Designing a nanobody against a hemerythrin-like protein

A lone tryptophan sits among the acidic and hydrophobic side chains of a mostly helical patch on our target, a hemerythrin-like domain-containing protein from Pseudomonadota. The binder is a 125-residue nanobody, whose variable loops are called CDR1, CDR2 and CDR3. All structures and binding outcomes here are computed, not measured.

Target sequence: MTLLEWKDEYLLGMNELDFEHRDLFDCVNEIYEQCSHKADFETVAVCLGRLHARLAAHFALEENTMREMKNPHYAGHKAEHDRFLDEVTGIVADFKEDFTYEDVDNFAHLVQAWIVGHITTYDRQLVEHGH

Starting nanobody: QVQLVESGGGSVQAGGSLRLSCAASGKTDSLRLYGWFRQAPGKEREGVAALLTASEYTYYADSVKGRFTVSLDNAKNTVYLQMNSLKPEDTALYYCAATARYTVRYLKASLYDYWGQGTQVTVSA

The predicted pose of the binder on its target:
């Protein structure tokens, strides 16, 4: 099952970033496949921790790229990253009190929606500033 | 700062269809989730359907799966609820709701910041 379906409309025209976005899709899909339908909370918590770490690593790459380019949207872009990671942390913490498999599925679709929305709005700012 | 206005409610016989509309205005770019909720007389408000704005992923209560479809027209900032194969049990006041929050409990009313006034749907046997 593919959580994140790649589409050519997600391409920004920046080779390194486009490769990283494709790699992020593959990684998130792999983590989700490993964790879907698992019975115990501890296995799911490890998977969600891996997903959080991978998102954080991806955000650090984008932020570093923007900083080196002196992109004027850096502060807003970083704020969006920080907000999402903080909210994800809170959501994952809540799972341990009344975890359900539906919550995991819903979390996966939240991540999907955020990544798609982020690429199509905030990441476009990287290419528009480039010239 | 977001306003939601529902329309399309009315009376219909069992087996019939209705399409509800929810026009959103104001700072709609920040919205992450639209939801449809309903409340029958003497019952608690319950979530019916939700839509994630960026991906248009849809989520449904078990009681309406296969009969109701939620959709979004981004150009008009309008959310629709297509209700088919209506039953008397679907009789309720239907509300459109929205939030800028990230949540996994898509049908939990307390997580929605903005609410419409509601539109009545009545399904007769």
């Amino acid at each position: 099952m593919t959580l994140l379906e790649w589409k050519d409309e997600y391409l920004l025209g920046m080779n390194e970033l486009d490769f990283e976005h494709r790699d992020l899709f593959d990684c998130v899909n792999e983590i989700y496949e490993q964790c879907s339908h698992k019975a115990d909370f501890e296995t799911v918590a490890v998977c969600l921790g891996r997903l959080h770490a991978r998102l954080a690593a991806h955000f650090a790459l984008e932020e570093n790229t923007m900083r080196e380019m002196k992109n004027p949207h850096y502060a807003g872009h970083k704020a969006e990253h920080d907000r999402f990671l903080d909210e994800v942390t809170g959501i994952v913490a809540d799972f341990k009190e009344d975890f359900t498999y539906e919550d995991v599925d819903n979390f996966a679709h939240l991540v999907q929606a955020w990544i798609v929305g982020h690429i199509t709005t905030y990441d476009r700012q990287l290419v528009e500033h480039g010239h | 700062q977001v306003q939601l206005v529902e329309s399309g409610g009315g009376s219909v016989q069992a087996g019939g269809s209705l399409r509800l509309s929810c026009a959103a205005s104001g700072k709609t770019d920040s919205l992450r989730l639209y939801g449809w909720f309903r409340q029958a007389p003497g019952k608690e408000r319950e979530g019916v359907a939700a839509l994630l704005t960026a991906s248009e992923y849809t989520y449904y209560a078990d009681s309406v799966k296969g009969r109701f479809t939620v959709s979004l027209d981004n150009a008009k900032n309008t959310v629709y609820l297509q209700m088919n194969s209506l039953k008397p049990e679907d009789t309720a006041l239907y509300y459109c709701a929205a939030t800028a929050r990230y949540t996994v409990r898509y049908l939990k009313a307390s997580l929605y910041d903005y609410w419409g006034q509601g539109t009545q749907v009545t399904v007769s046997a």

Numbering runs sequentially along each chain and follows no antibody scheme. Each step makes substitutions in the incumbent, the best design so far.

Step 1. Does Y102R/V104A/Y106E, all in CDR3, weaken binding?

Result: Yes, predicted binding is far weaker, and the starting design stays. In that design, binder Tyr102 hydrogen-bonds to target Glu80 and Trp114, binder Val104 nestles against target Ile91, Asn106 and Phe107, and binder Tyr106 rests on target Asn106. The variant cannot be placed reliably. Trading rings for charges and trimming the valine probably removes useful packing, though no single substitution can be blamed.

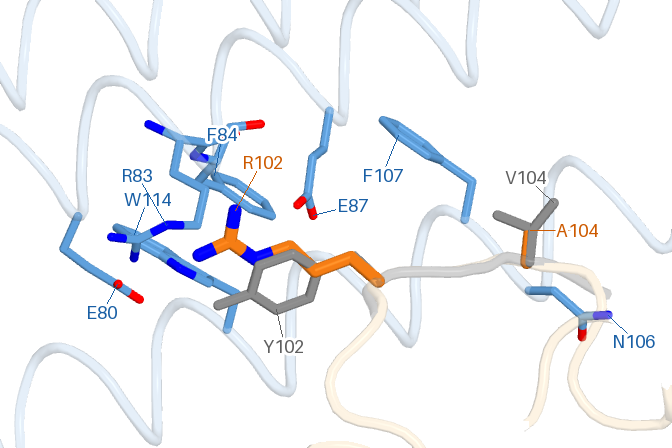
Y102R and V104A near target Glu80, Phe84, Phe107 and Trp114, with old side chains gray, new ones orange and target residues blue. Here and below, any dashes link polar atoms that lie close in one sampled model; the text goes by what most predictions agree on, which may be fewer bonds.

Step 2. Could A54I/Y59A/Y106K cost the binder some of its grip?

Result: Yes, the modelled grip loosens, and the incumbent holds. In CDR2, Ala54 touches target Ala113 and Tyr59 hydrogen-bonds to target Glu102. Isoleucine adds bulk, alanine cannot supply that hydrogen bond, and lysine replaces a flat CDR3 ring with a flexible charge. Any of these could matter, but the new contacts are too uncertain to read.

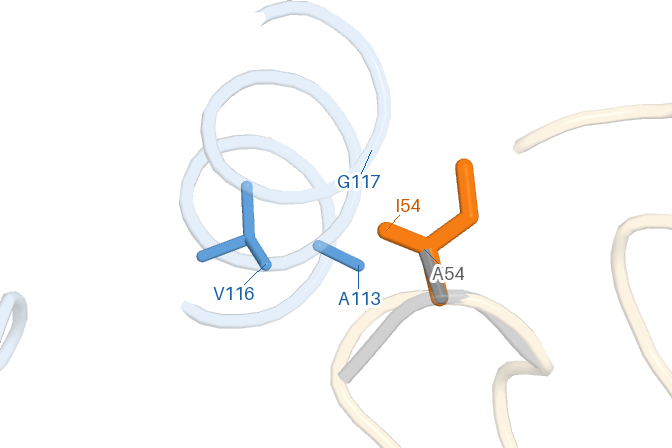
A54I beside target Ala113, Val116 and Gly117.

Step 3. Would Y106Q alone be preferred over the incumbent?

Result: No, the incumbent is predicted to bind better. Binder Tyr106 lies against target Asn106 and hydrogen-bonds to its backbone, whereas the glutamine variant finds no dependable pose. Glutamine can also form hydrogen bonds, so the loss suggests that the ring's shape or reach matters here.

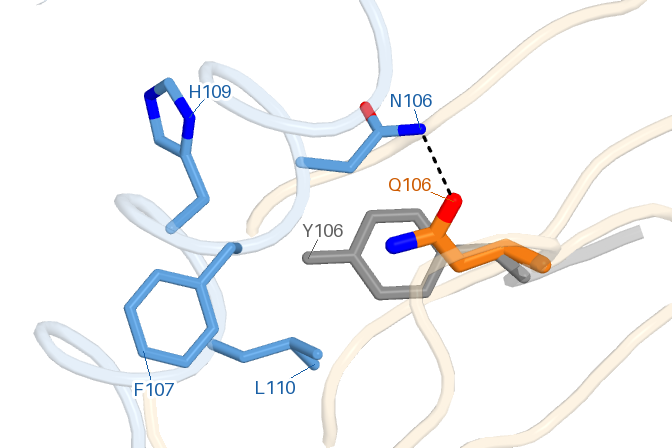
Y106Q with target Asn106, Phe107, His109 and Leu110.

Step 4. What does Y57F, in CDR2, do to complex formation?

Result: Complex formation is predicted to be favoured, and this variant becomes the incumbent. Binder Tyr57 touched only target His109, while Phe57 also reaches target Leu110 and Ala113 as the nanobody shifts. Binder Leu52 moves from target His109 and Ala113 to Glu87 and Leu110, binder Ser55 gains a hydrogen bond to target Glu87, and binder Ala54 leaves target Ala113. The benefit plausibly comes from this whole new seating, which gives the ring more hydrophobic surface to cover.

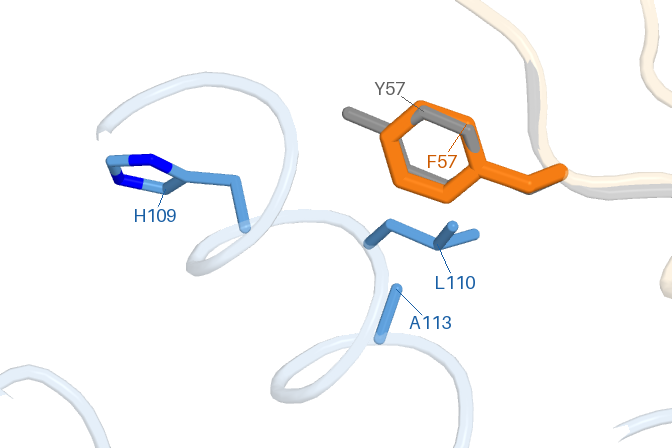
Y57F beside target His109, Leu110 and Ala113.

Step 5. Does F57L/T103I/Y106N weaken binding?

Result: Yes, by a large predicted margin, so the incumbent stays. The binder gives up the Phe57 ring on the target helix, the Thr103 hydroxyl at a position that hydrogen-bonds to target Asp94, and the Tyr106 ring on target Asn106. No trustworthy pose emerges, and the effects of these losses cannot be separated.

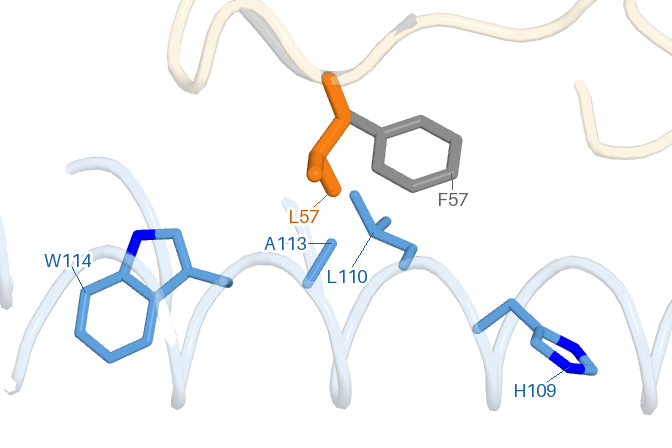
F57L with target His109, Leu110, Ala113 and Trp114.

Step 6. Could L52E/Y59D/Y102W loosen the binder's grip?

Result: Yes, the predicted grip is much looser, and the substitutions are dropped. In the incumbent, Leu52 lies against target Glu87 and Leu110, Tyr59 grazes target Glu102 and Asn106, and Tyr102 covers target Glu87, Gly90 and Ile91. The variant's placement is unresolved, but both new carboxylates would start out near target glutamates, making repulsion a reasonable guess. The larger tryptophan may also fit poorly.

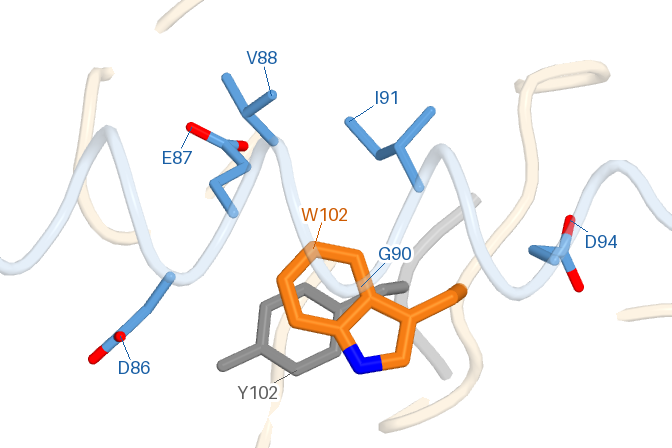
Y102W near target Glu87, Gly90, Ile91 and Asp94.

Step 7. Would F57Y/L111K engage the target better than the incumbent?

Result: No, the incumbent has the better predicted binding and remains. In CDR3, Leu111 had no steady target contact, and Lys111 forms a salt bridge with target Asp94. However, the nanobody shifts: its Tyr57 touches only target His109, and its Leu52 and Ser55 lose target Glu87. Binder Arg32 pairs with target Glu80 but also nears the like charge of target Arg83. The new salt bridges apparently do not repay the change in seating.

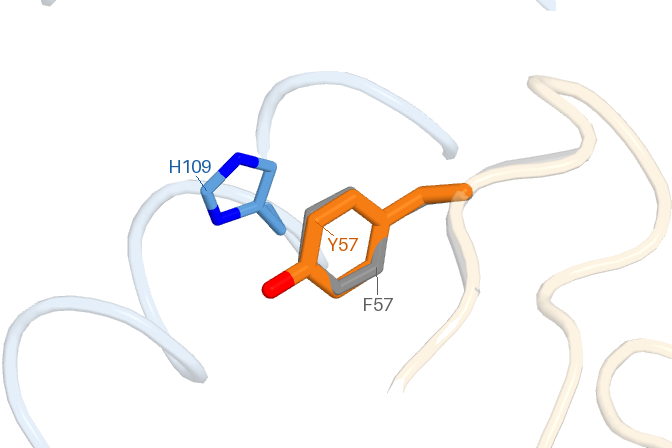
F57Y beside target His109.

Step 8. How does E56G/F57Y affect complex formation?

Result: Complex formation is predicted to improve, giving a new incumbent. Neither Glu56 nor Gly56 in CDR2 contacts the target steadily, and binder Tyr57 now covers target His109, Leu110 and Ala113 just as phenylalanine did. Either ring can therefore occupy this spot.

With tyrosine restored, the design differs from the start only by E56G, which accounts for its advantage over that design. Direct contacts do not explain why. Glycine may let the loop bend more easily, or losing a negative charge may help near an acidic surface.

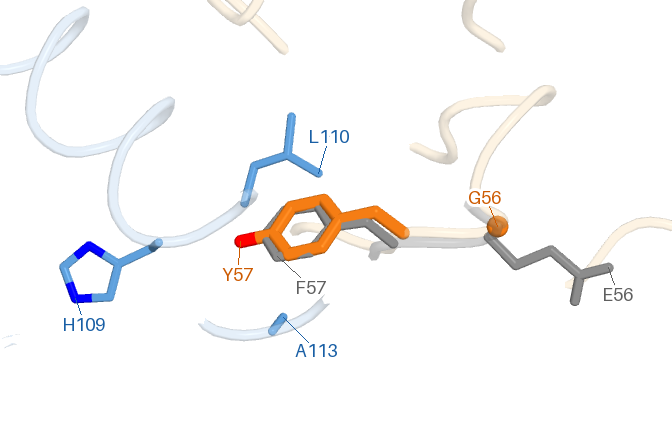
E56G and F57Y with target His109, Leu110 and Ala113.

Step 9. Does L52F/R101K/R105Y weaken binding?

Result: Yes, computed binding falls sharply, and the incumbent is unchanged. Binder Arg105 forms salt bridges with target Asp98 and Asp103 and hydrogen-bonds to the Asp98 backbone. Neutral tyrosine cannot replace that charge pairing, making R105Y a likely culprit. Still, the variant has no reliable pose, and L52F adds bulk beside target Glu87 and Leu110. Binder Arg101 had no steady contact to lose.

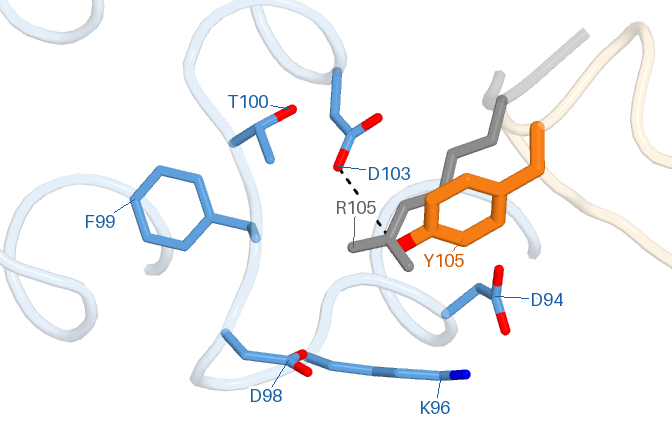
R105Y near target Asp98, Phe99, Thr100 and Asp103.

Step 10. Could L111K on its own cost the binder some grip?

Result: Yes, the modelled grip loosens greatly, so the incumbent stands. Where binder Leu111 made no lasting contact, lysine only brushes target Asp94. Meanwhile the pose shifts, with binder Leu52 leaving target Glu87 and Leu110 for His109 and Ala113, and binder Tyr57 losing target Leu110. This resembles the starting arrangement, suggesting that in this sequence the lysine unsettles CDR2's packing for little return.

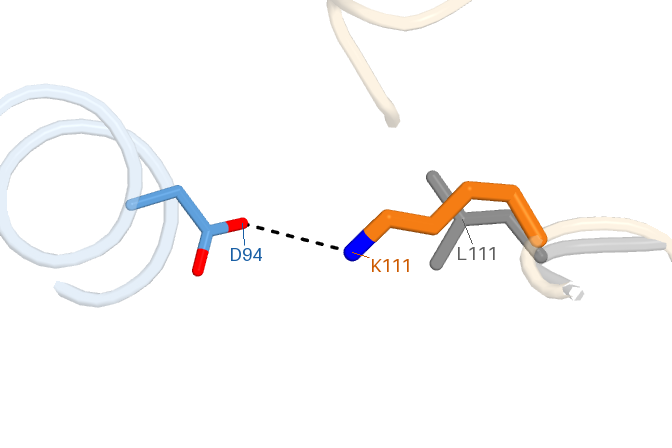
L111K with target Asp94.

Step 11. Would Y57R/V104L be preferred over the incumbent?

Result: No, the incumbent is expected to bind far better. Its Val104 sits among target Ile91, Phe95, Asp103, Asn106 and Phe107, with a backbone hydrogen bond to that asparagine. Leucine is longer and branches differently, which may suit this niche less well, while Arg57 would bring a binder charge to target Leu110 and Ala113. Without a credible pose, both explanations remain tentative.

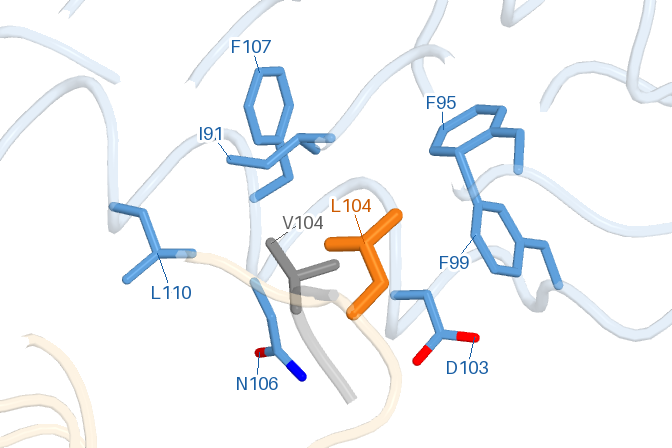
V104L among target Ile91, Phe95, Asp103, Asn106 and Phe107.

Step 12. What happens to complex formation with Y57E/R105Y?

Result: It is predicted to be strongly disfavoured, and neither substitution is kept. Glutamate replaces the binder ring lying on target His109, Leu110 and Ala113, and tyrosine removes the positive partner of target Asp98 and Asp103. The new contacts cannot be established, but both changes make the binder more negative, which probably suits this acidic site poorly.

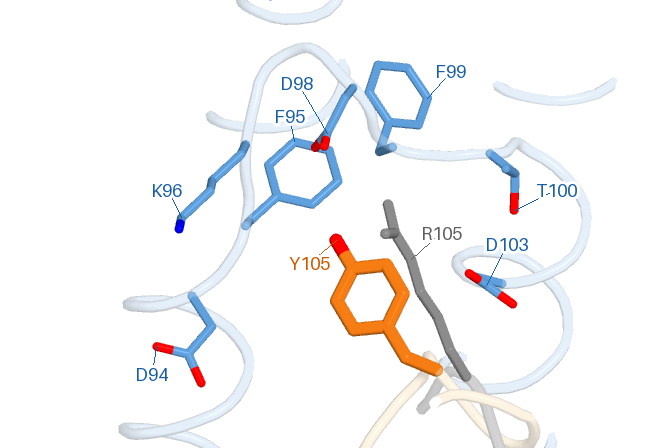
R105Y with target Asp94, Asp98, Thr100 and Asp103.

Step 13. Does Y57F/Y102H/V104L weaken binding?

Result: Yes, predicted binding is much weaker, and the incumbent stays. Binder Phe57 keeps the tyrosine's contacts. Binder His102 retains target Glu87 and Gly90 but loses Ile91, while binder Leu104 keeps its backbone hydrogen bond but loses target Phe95. Binder Arg32 even gains a salt bridge to target Glu87. Poorer hydrophobic fit in CDR3 may contribute, though such modest contact changes do not fully explain so large a drop.

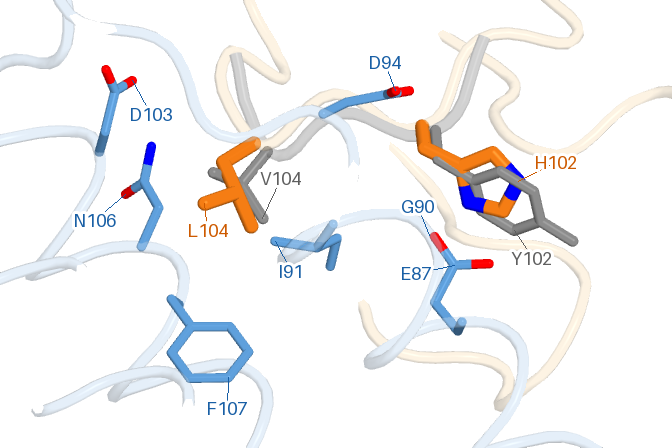
Y102H and V104L near target Glu87, Gly90, Ile91 and Phe107.

Step 14. Could V104P/Y106R reduce the binder's grip?

Result: Yes, the predicted grip slackens, and the variant is set aside. Proline lacks a backbone NH and constrains the loop, and binder Pro104 leaves the valine's niche and hydrogen bond, merely skimming target Asp94. Binder Arg106 forms a salt bridge with that aspartate in place of tyrosine's packing on target Asn106. In the shifted pose, binder Arg32 pairs with target Asp86, but binder Tyr57 loses target His109 and Ala113. The added charge pairs seem a poor trade for the lost packing.

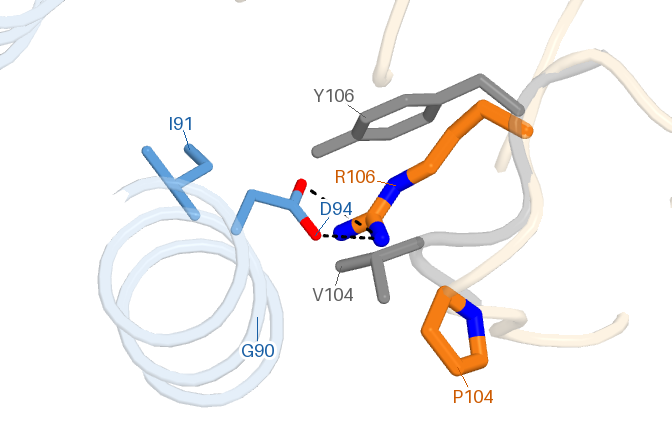
V104P and Y106R with target Gly90, Ile91 and Asp94.

Step 15. Would L33Q/S110G/L111K be preferred over the incumbent?

Result: Yes, it is predicted to bind better and takes over. Binder Lys111 forms a salt bridge with target Asp94 that leucine could not make, while binder Tyr102 gives up target Gly90. Binder positions 33 in CDR1 and 110 in CDR3 have no steady target contact before or after. Since L111K alone did much worse on the same incumbent, one or both companions must matter, perhaps by letting CDR3 present the lysine without displacing the rest of the binder.

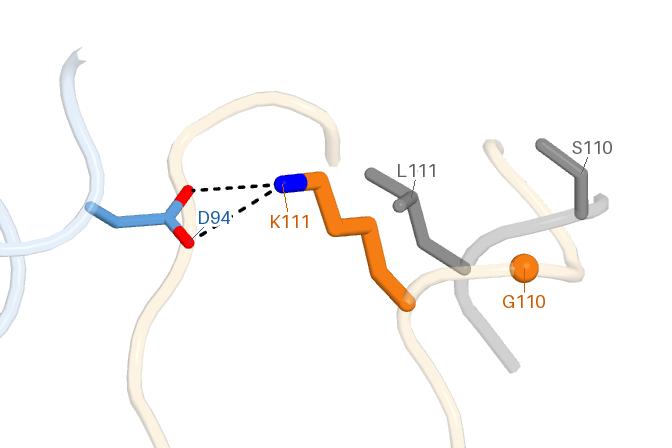
S110G and L111K with target Asp94.

This is the best design overall. It carries L33Q/E56G/S110G/L111K, has a confidently modelled interface, and is predicted to bind far better than the start.

Final nanobody: QVQLVESGGGSVQAGGSLRLSCAASGKTDSLRQYGWFRQAPGKEREGVAALLTASGYTYYADSVKGRFTVSLDNAKNTVYLQMNSLKPEDTALYYCAATARYTVRYLKAGKYDYWGQGTQVTVSA

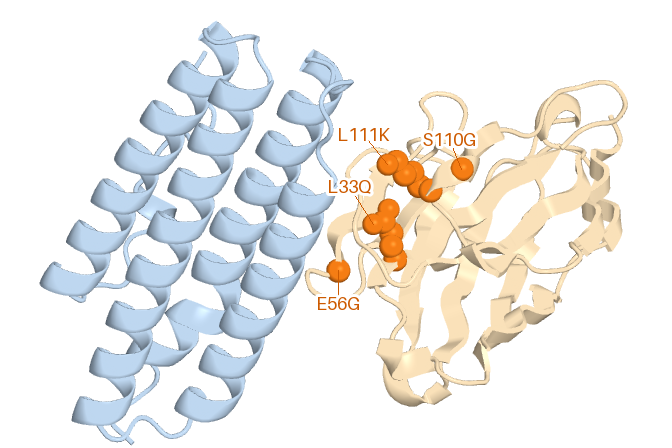
The whole final complex, with the target pale blue, the binder pale orange and side chains that differ from the start as orange spheres.

The predictions favour a binder whose CDR3 combines close packing with well-placed polar groups. That means a compact valine at 104 against target Ile91, Phe95 and Phe107, and tyrosines at 102 and 106 against target Glu87 and Asn106, respectively. Around them, binder Arg105 meets target Asp98 and Asp103, binder Thr103 and Lys111 meet target Asp94, and CDR1's Arg32 meets target Asp86. Most of these preferences rest on contacts and combined substitutions, although replacing binder Tyr106 is unfavourable even alone.

In CDR2, the predictions favour an aromatic ring at 57 across target His109, Leu110 and Ala113, glycine at 56, and Leu52 and Ser55 beside target Glu87. They argue against adding acidic side chains to the binding face, stripping its rings or reshaping its Val104. Lysine at binder position 111 is favoured only in the company of L33Q/S110G, and a new salt bridge is best avoided when it comes at the expense of the surrounding packing.